The target is the bacterial small ribosomal subunit protein uS15.

Target sequence: MVEKKTTNIAEKNNSKKDVKKNDSGSSEFQVTVFTKRIKTLTEHLKINKKDHNTRRGLMRLVGKRKKILSYLKGKSTDRYDSIIKSLGLRR

Starting binder sequence: DDEVWKKIKEVFKLYKRLSDLDDVAEAKGMEESKKIIDKTMNSALELIEILGKLAYSDDEEAKQKAFNSLDKIRNAVEKLEKEVLN

Co-folded model of the target and the binder:
């Protein structure tokens, strides 16, 4: 039994987001994931400045994060302020 | 904040313009222009990250500073276009 199952741990973390339609922390999880991906793609572009697929992907992720955060701000100012502070997106 | 989002989209457009300028500068052997283009592209990536955080901030002084940096990048791109494409 040498099957690589590291995806099981990551999959469980991701699947929590997918099943929580009523926004019981799902928005915060999605914003966290997008923030990590945005950082990764930004660092990639610093090295591979003409990777236009990555540039377009970065713009797309920034837009997705904005959409979710706008939703969260309209739903709960307290949750919005908390996630903004915890991710270092300011106040 | 729709103003900051508009600025982010502008910086992405300026980044693409810089990439296109680099292709032309490379073809023409304009090494000093390529150095300025590279530095300006780094500044644009940093500004995208800064604006991405400021979109959710009440810090108006930091926003104005970031907007001033965008103006400097835009001016650099316009100057580079005149030098590289002509």
């Amino acid at each position: 039994m040498v099957e690589k199952k590291t995806t099981n741990i990551a999959e469980k973390n991701n699947s929590k987001k997918d099943v929580k339609k009523n926004d019981s922390g799902s928005s915060e999880f999605q914003v966290t994931v997008f923030t990590k991906r945005i950082k990764t793609l930004t660092e990639h572009l610093k090295i591979n400045k003409k990777d236009h697929n990555t540039r377009r992907g970065l713009m797309r992720l920034v837009g997705k994060r904005k959409k979710i955060l706008s939703y969260l701000k309209g739903k709960s100012t307290d949750r919005y302020d908390s996630i903004i502070k915890s991710l270092g997106l300011r106040r | 904040d729709d103003e900051v989002w508009k600025k982010i989209k502008e910086v992405f457009k300026l980044y693409k313009r810089l990439s296109d300028l680099d292709d032309v500068a490379e073809a023409k052997g304009m090494e000093e222009s390529k150095k300025i283009i590279d530095k300006t592209m780094n500044s644009a990536l940093e500004l995208i990250e800064i604006l991405g955080k400021l979109a959710y901030s009440d810090d108006e002084e930091a926003k104005q500073k970031a907007f001033n940096s965008l103006d400097k990048i835009r001016n650099a791109v316009e100057k580079l276009e005149k030098e590289v494409l002509n």

All structures and all changes in binding described here come from computation, not from measurement.

The first design carried D38S, in the binder's second helix, where the aspartate lay against target K49 and formed a salt bridge with it. Computed binding stayed about level. The serine only grazed K49, which suggests that this ion pair contributed little. The starting design remained the running best.

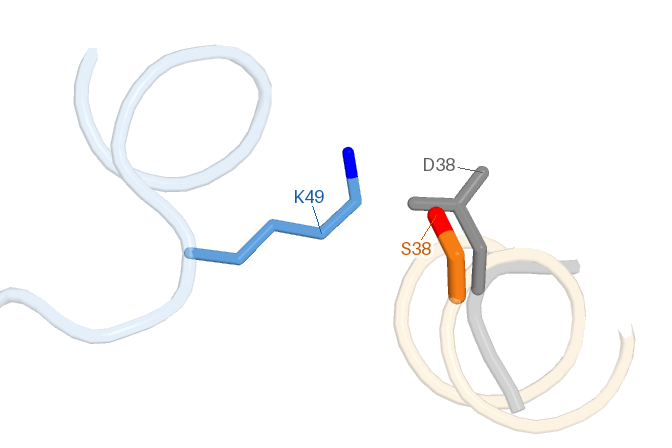
D38S is shown beside target K49, with the old side chain in gray, the new one in orange and the target in blue. Dashes in these pictures mark polar contacts in a single prediction; the discussion ignores those that don't recur across predictions.

D58E lengthened an acidic residue in a binder loop that formed a salt bridge with target R91. The mutation was computed to be neutral and was not kept. The glutamate found no lasting partner, so this bridge also appeared dispensable. Exposed ion pairs often yield little because water already solvates both charges well.

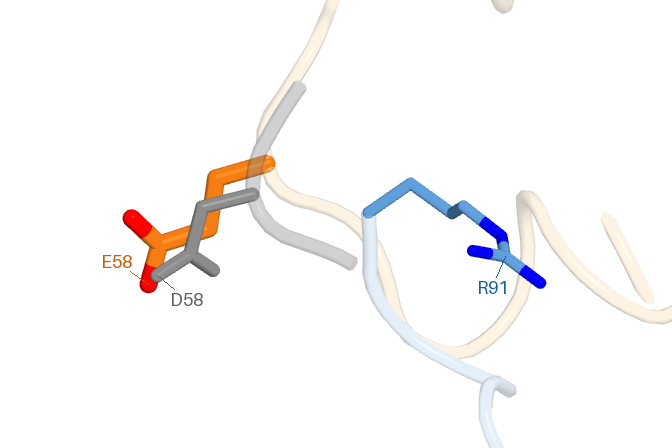
D58E is shown with target R91.

D38Y put an aromatic ring in place of the binder aspartate paired with target K49. No real change in binding was predicted, and the running best stood. The tyrosine rested against K49 without a salt bridge, so the position seemed to tolerate a large side chain as readily as a small one.

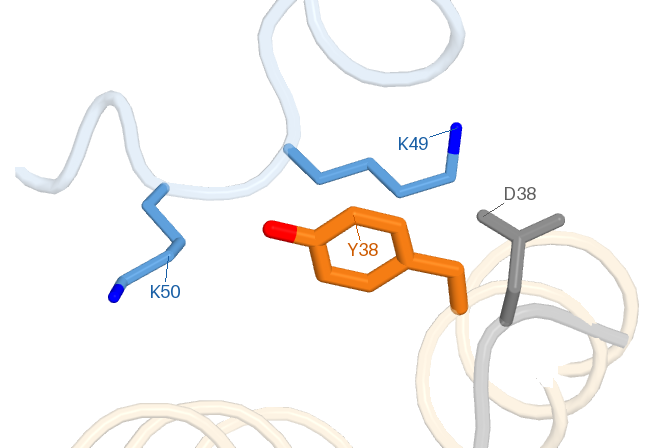
D38Y is shown with target K49 and K50.

In the binder's first helix, D22A removed a carboxylate that lay against target K50 and paired with its charge. This was predicted to impair binding, and the aspartate was retained. Alanine made no persistent contact with the target. Unlike the bridges tested before it, this one seemed to matter, although the lost charge and the lost surface contact could not be separated.

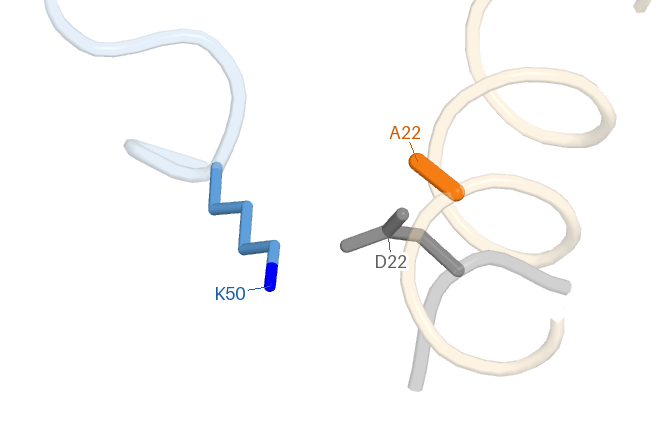
D22A is shown with target K50.

N42D placed a charge on the second-helix residue whose amide hydrogen-bonded to target K49. The mutation was expected neither to help nor to hurt, and it was set aside. The aspartate did form a salt bridge with K49. With binder D38 already paired to that lysine, another carboxylate may have had little to add.

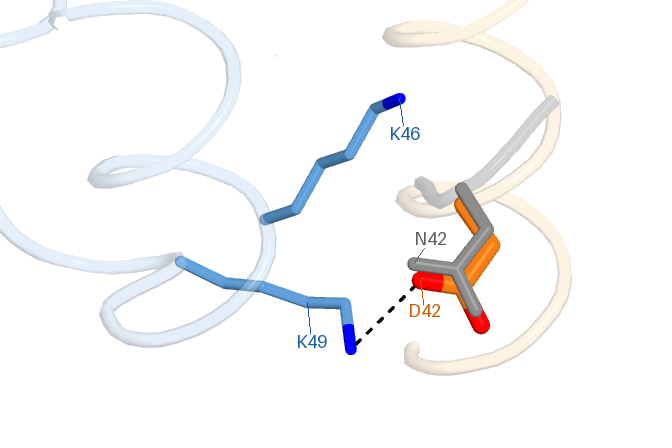
N42D is shown with target K46 and K49.

Y15F removed the hydroxyl from a first-helix tyrosine that hydrogen-bonded to the backbone of target K49 and lay against K49 and R55. Computed binding hardly moved, so the tyrosine stayed. Phenylalanine preserved the ring contacts but not the hydrogen bond. Binder F12 also lost touch with target R55, and binder S19 lost its hydrogen bond to target H52. The hydroxyl and these neighboring contacts were apparently not essential.

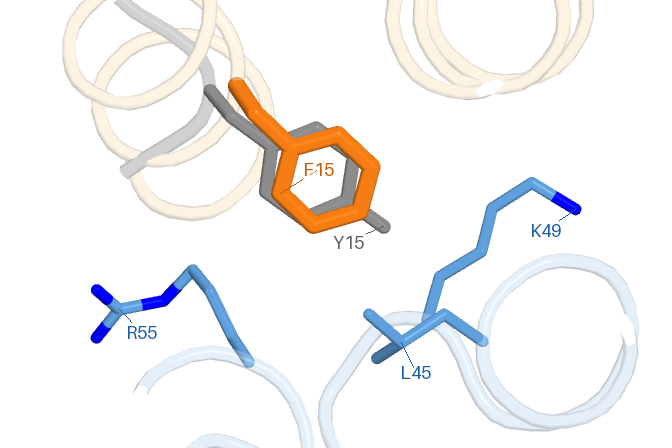
Y15F is shown with target L45, K49 and R55.

D23W exchanged another first-helix aspartate, also salt-bridged to target K50, for a bulky aromatic residue. The mutation was computed to be unfavorable and was dropped. Tryptophan leaned on K50 but could not complement its charge. Together with D22A, this suggested that K50 is best met by acidic side chains.

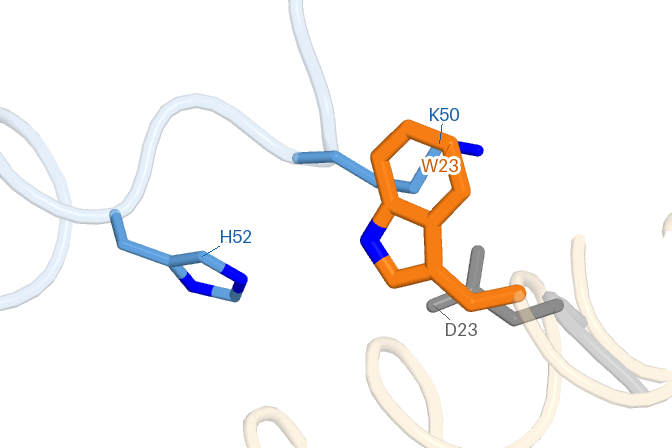
D23W is shown with target K50 and H52.

L45K changed a leucine in the binder's second helix that nestled against the target's own L45 and its K46. It was predicted to destabilize the complex severely, and the leucine was kept. The variant could not be placed reliably on the target, so its contacts are unknown. A plausible cause is that lysine brought a charge into a hydrophobic contact bordered by the target's own lysines.

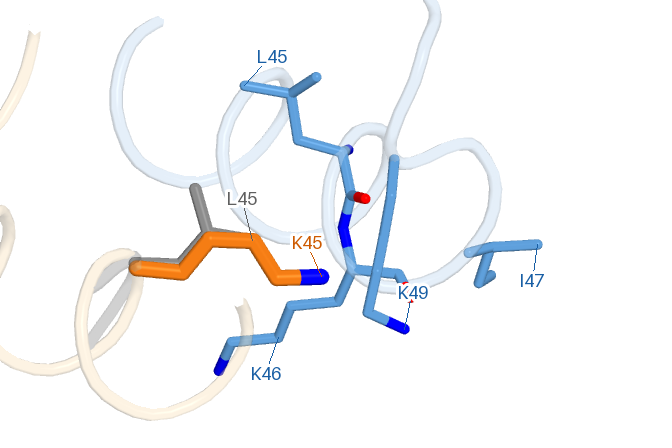
L45K, laid onto the earlier design's pose, is shown with target L45, K46, I47 and K49.

N42Q lengthened the binder amide that hydrogen-bonded to target K49. Computed binding was essentially unchanged, as was the running best. Glutamine held no consistent contact, and binder K34 came near the like charge of target K50. The original hydrogen bond therefore seemed to be worth little.

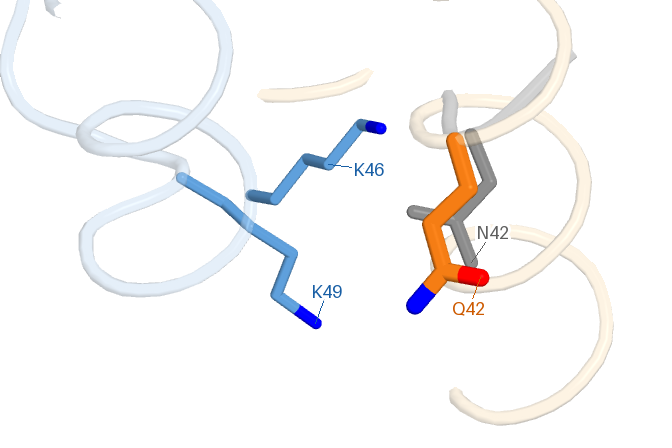
N42Q is shown with target K46 and K49.

L45F offered a larger hydrophobic group in place of the binder leucine touching target L45 and K46. Computed binding went down sharply, and the mutation was discarded. The ring reached target L45 but not K46. Binder K16 lost its contact with target H52, while binder E49 gained a salt bridge to target K46. Since both lysine and phenylalanine fared badly, the site probably requires leucine's shape as well as its hydrophobicity.

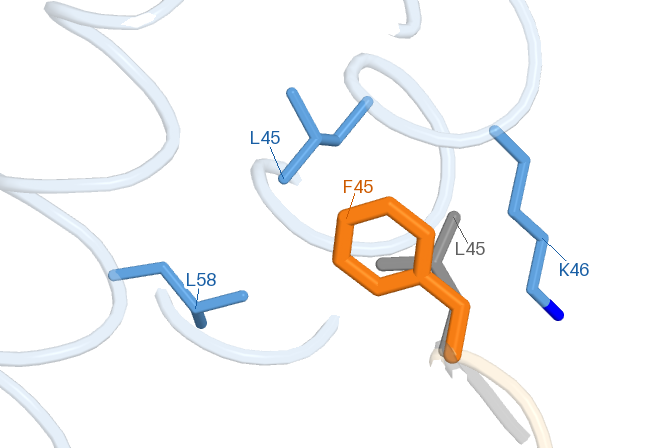
L45F is shown with target L45, K46 and L58.

G52Q added a side chain in the binder's second helix, where glycine only brushed target R65. The mutation was predicted to improve binding greatly, and this design became the running best. Glutamine lay against target V62 and hydrogen-bonded to R65. Elsewhere, binder Y15 gained contact with target L45, and binder E49 formed a salt bridge with target K46. The side chain probably filled vacant space, with its methylenes suiting the valine and its amide suiting the arginine. Replacing glycine may also have steadied the helix.

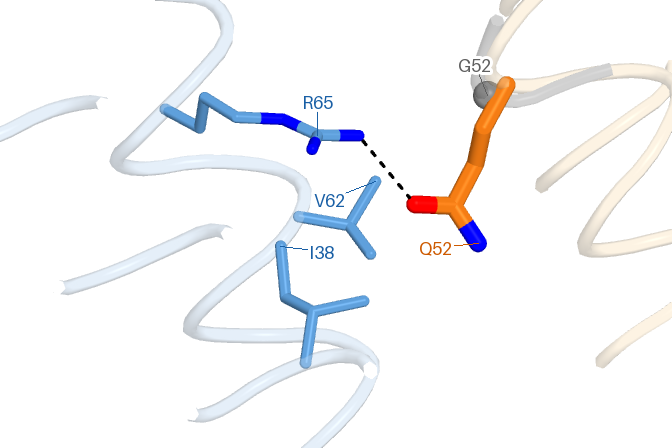
G52Q is shown with target I38, V62 and R65.

D38S was then made with Q52 in place, again removing the binder's salt bridge from that position to target K49. The effect on computed binding was negligible, and D38 stayed. This time the serine hydrogen-bonded to K49, but the similar outcome suggested that the type of contact mattered little.

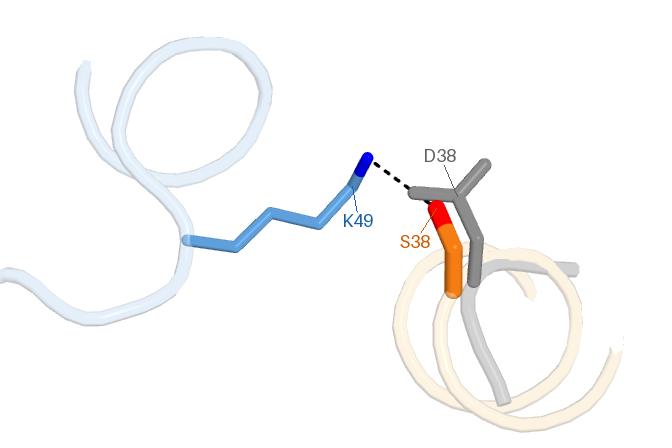
D38S, in the design carrying Q52, is shown with target K49.

F12L shrank a first-helix residue whose ring lay across target R55, L58 and M59. The mutation was expected to hurt binding badly and was not adopted. Leucine retained only M59, and binder Q52 lost its contact with target V62. A new salt bridge between binder D2 and target K66 did not compensate. The broad ring was probably needed to cover this hydrophobic patch and keep neighboring residues seated.

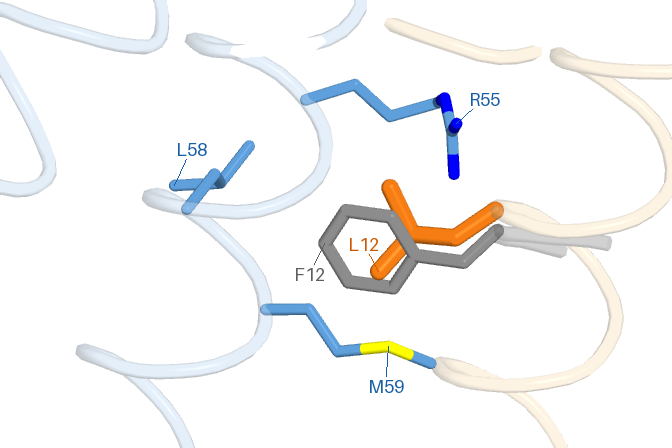
F12L is shown with target R55, L58 and M59.

A62G removed a methyl group in the binder's third helix, at a position with no sustained target contact. Computed binding went up, and the design, now carrying Q52 and G62, became the running best. Glycine made no steady contact either, but binder I50, K53 and L54 all came to rest against target R91. The effect was presumably indirect, perhaps a local adjustment that made room for the target's C-terminal residue. The contacts do not reveal how it arose.

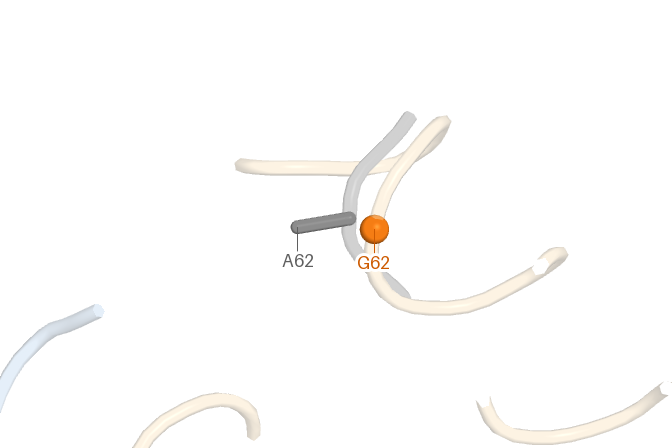
A62G is shown alone, with no target residue close enough to be drawn.

N42S shortened the binder side chain that hydrogen-bonded to target K49. The complex was predicted to be about as stable as before, and the mutation was not carried forward. Serine scarcely reached the lysine. As with aspartate and glutamine, the position seemed indifferent to which polar residue it held.

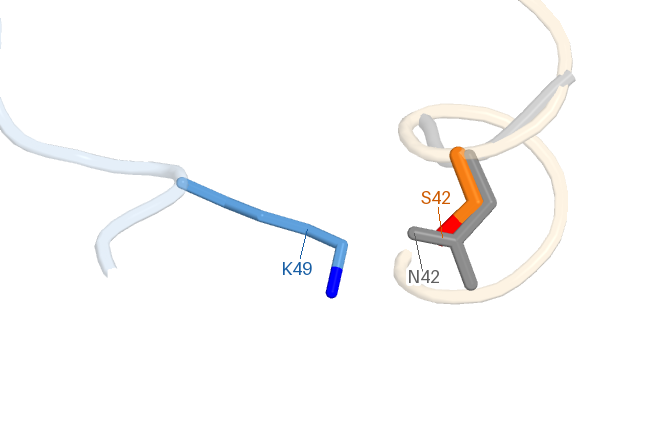
N42S is shown with target K49.

Q52K substituted a positive charge for the binder amide that touched target V62 and hydrogen-bonded to R65. This was computed to be strongly unfavorable, so glutamine remained. No dependable binding arrangement emerged. Lysine cannot accept a hydrogen bond from arginine and would be expected to repel it, which may account for the loss.

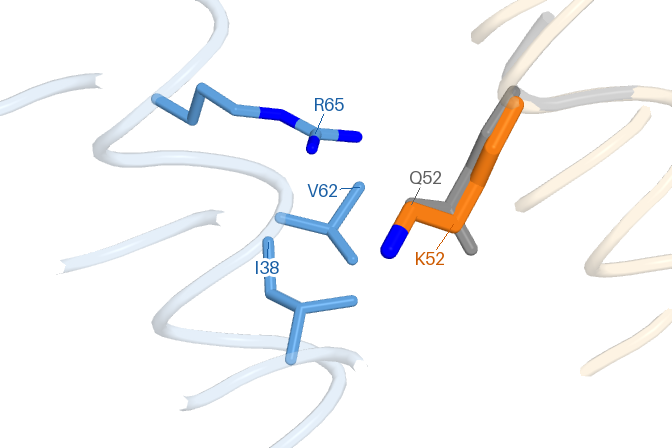
Q52K, laid onto the earlier design's pose, is shown with target I38, V62 and R65.

D38G removed the whole side chain from the binder aspartate bridged to target K49. Computed binding held roughly steady, and the running best was unchanged. Glycine had only a fleeting contact with K49, while binder K53 gained one with target R90. Like the serine and tyrosine results, this implied that little depended on the aspartate.

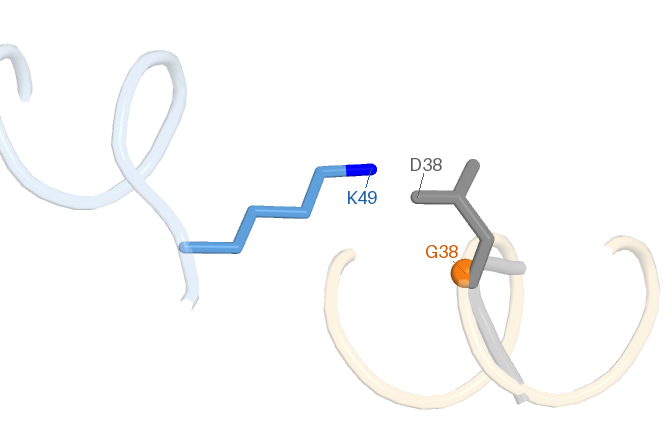
D38G is shown with target K49.

Q52N took a methylene out of the binder glutamine that contacted target V62 and R65. The mutation was predicted to impair binding and was rejected. Asparagine still touched V62 but made no hydrogen bond to R65, and binder I50, K53 and L54 lost their contacts with target R91. The shorter amide probably could not reach the arginine, so length appeared to matter along with chemistry.

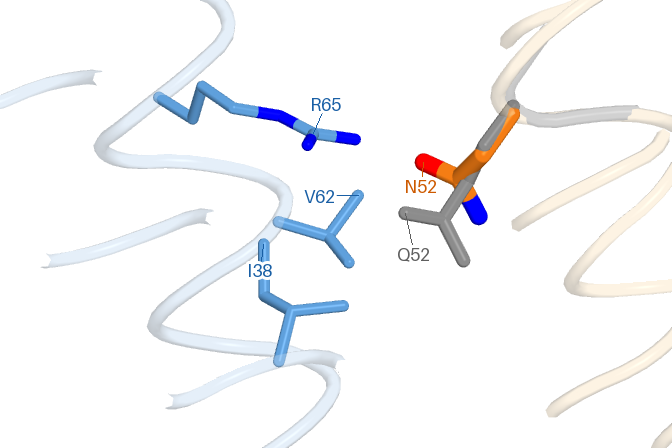
Q52N is shown with target I38, V62 and R65.

The best design overall combined G52Q and A62G. It was predicted to bind far better than the starting design, with a confidently modelled interface.

Final binder sequence: DDEVWKKIKEVFKLYKRLSDLDDVAEAKGMEESKKIIDKTMNSALELIEILQKLAYSDDEEGKQKAFNSLDKIRNAVEKLEKEVLN

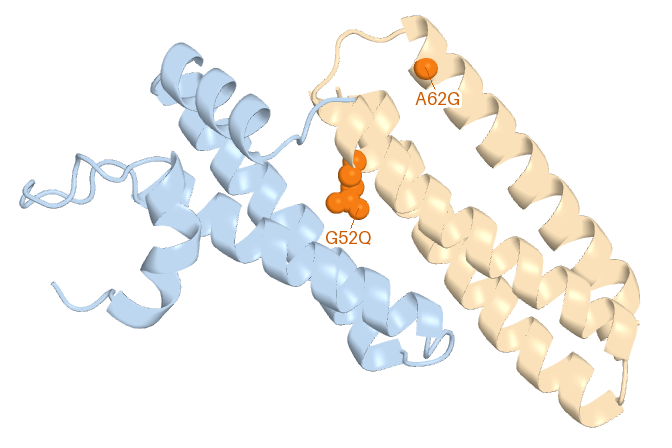
The whole final complex is shown with the target in pale blue, the binder in pale orange and the side chains that differ from the start as orange spheres.

Against this target, the predictions favor closely fitted hydrophobic side chains supported by well-placed polar ones. The binder's main requirements appear to be an aromatic ring at position 12 over target L58 and M59, leucine at 45 against target L45 and K46, and glutamine at 52, long enough to touch target V62 and hydrogen-bond to R65. Acidic residues at binder positions 22 and 23 suit target K50. Glycine at binder position 62 is favored, possibly because it lets the second helix engage target R91. Binder W5 and Y56 also contact the target, but their importance was not tested.

Binder positions 38 and 42, the hydroxyl of Y15 and the salt bridge from D58 tolerated the changes tried, with no predicted gain. The changes to avoid are lysine at binder position 45 or 52, a bulkier ring at 45, a smaller side chain at 12 or 52, and loss of either carboxylate facing target K50.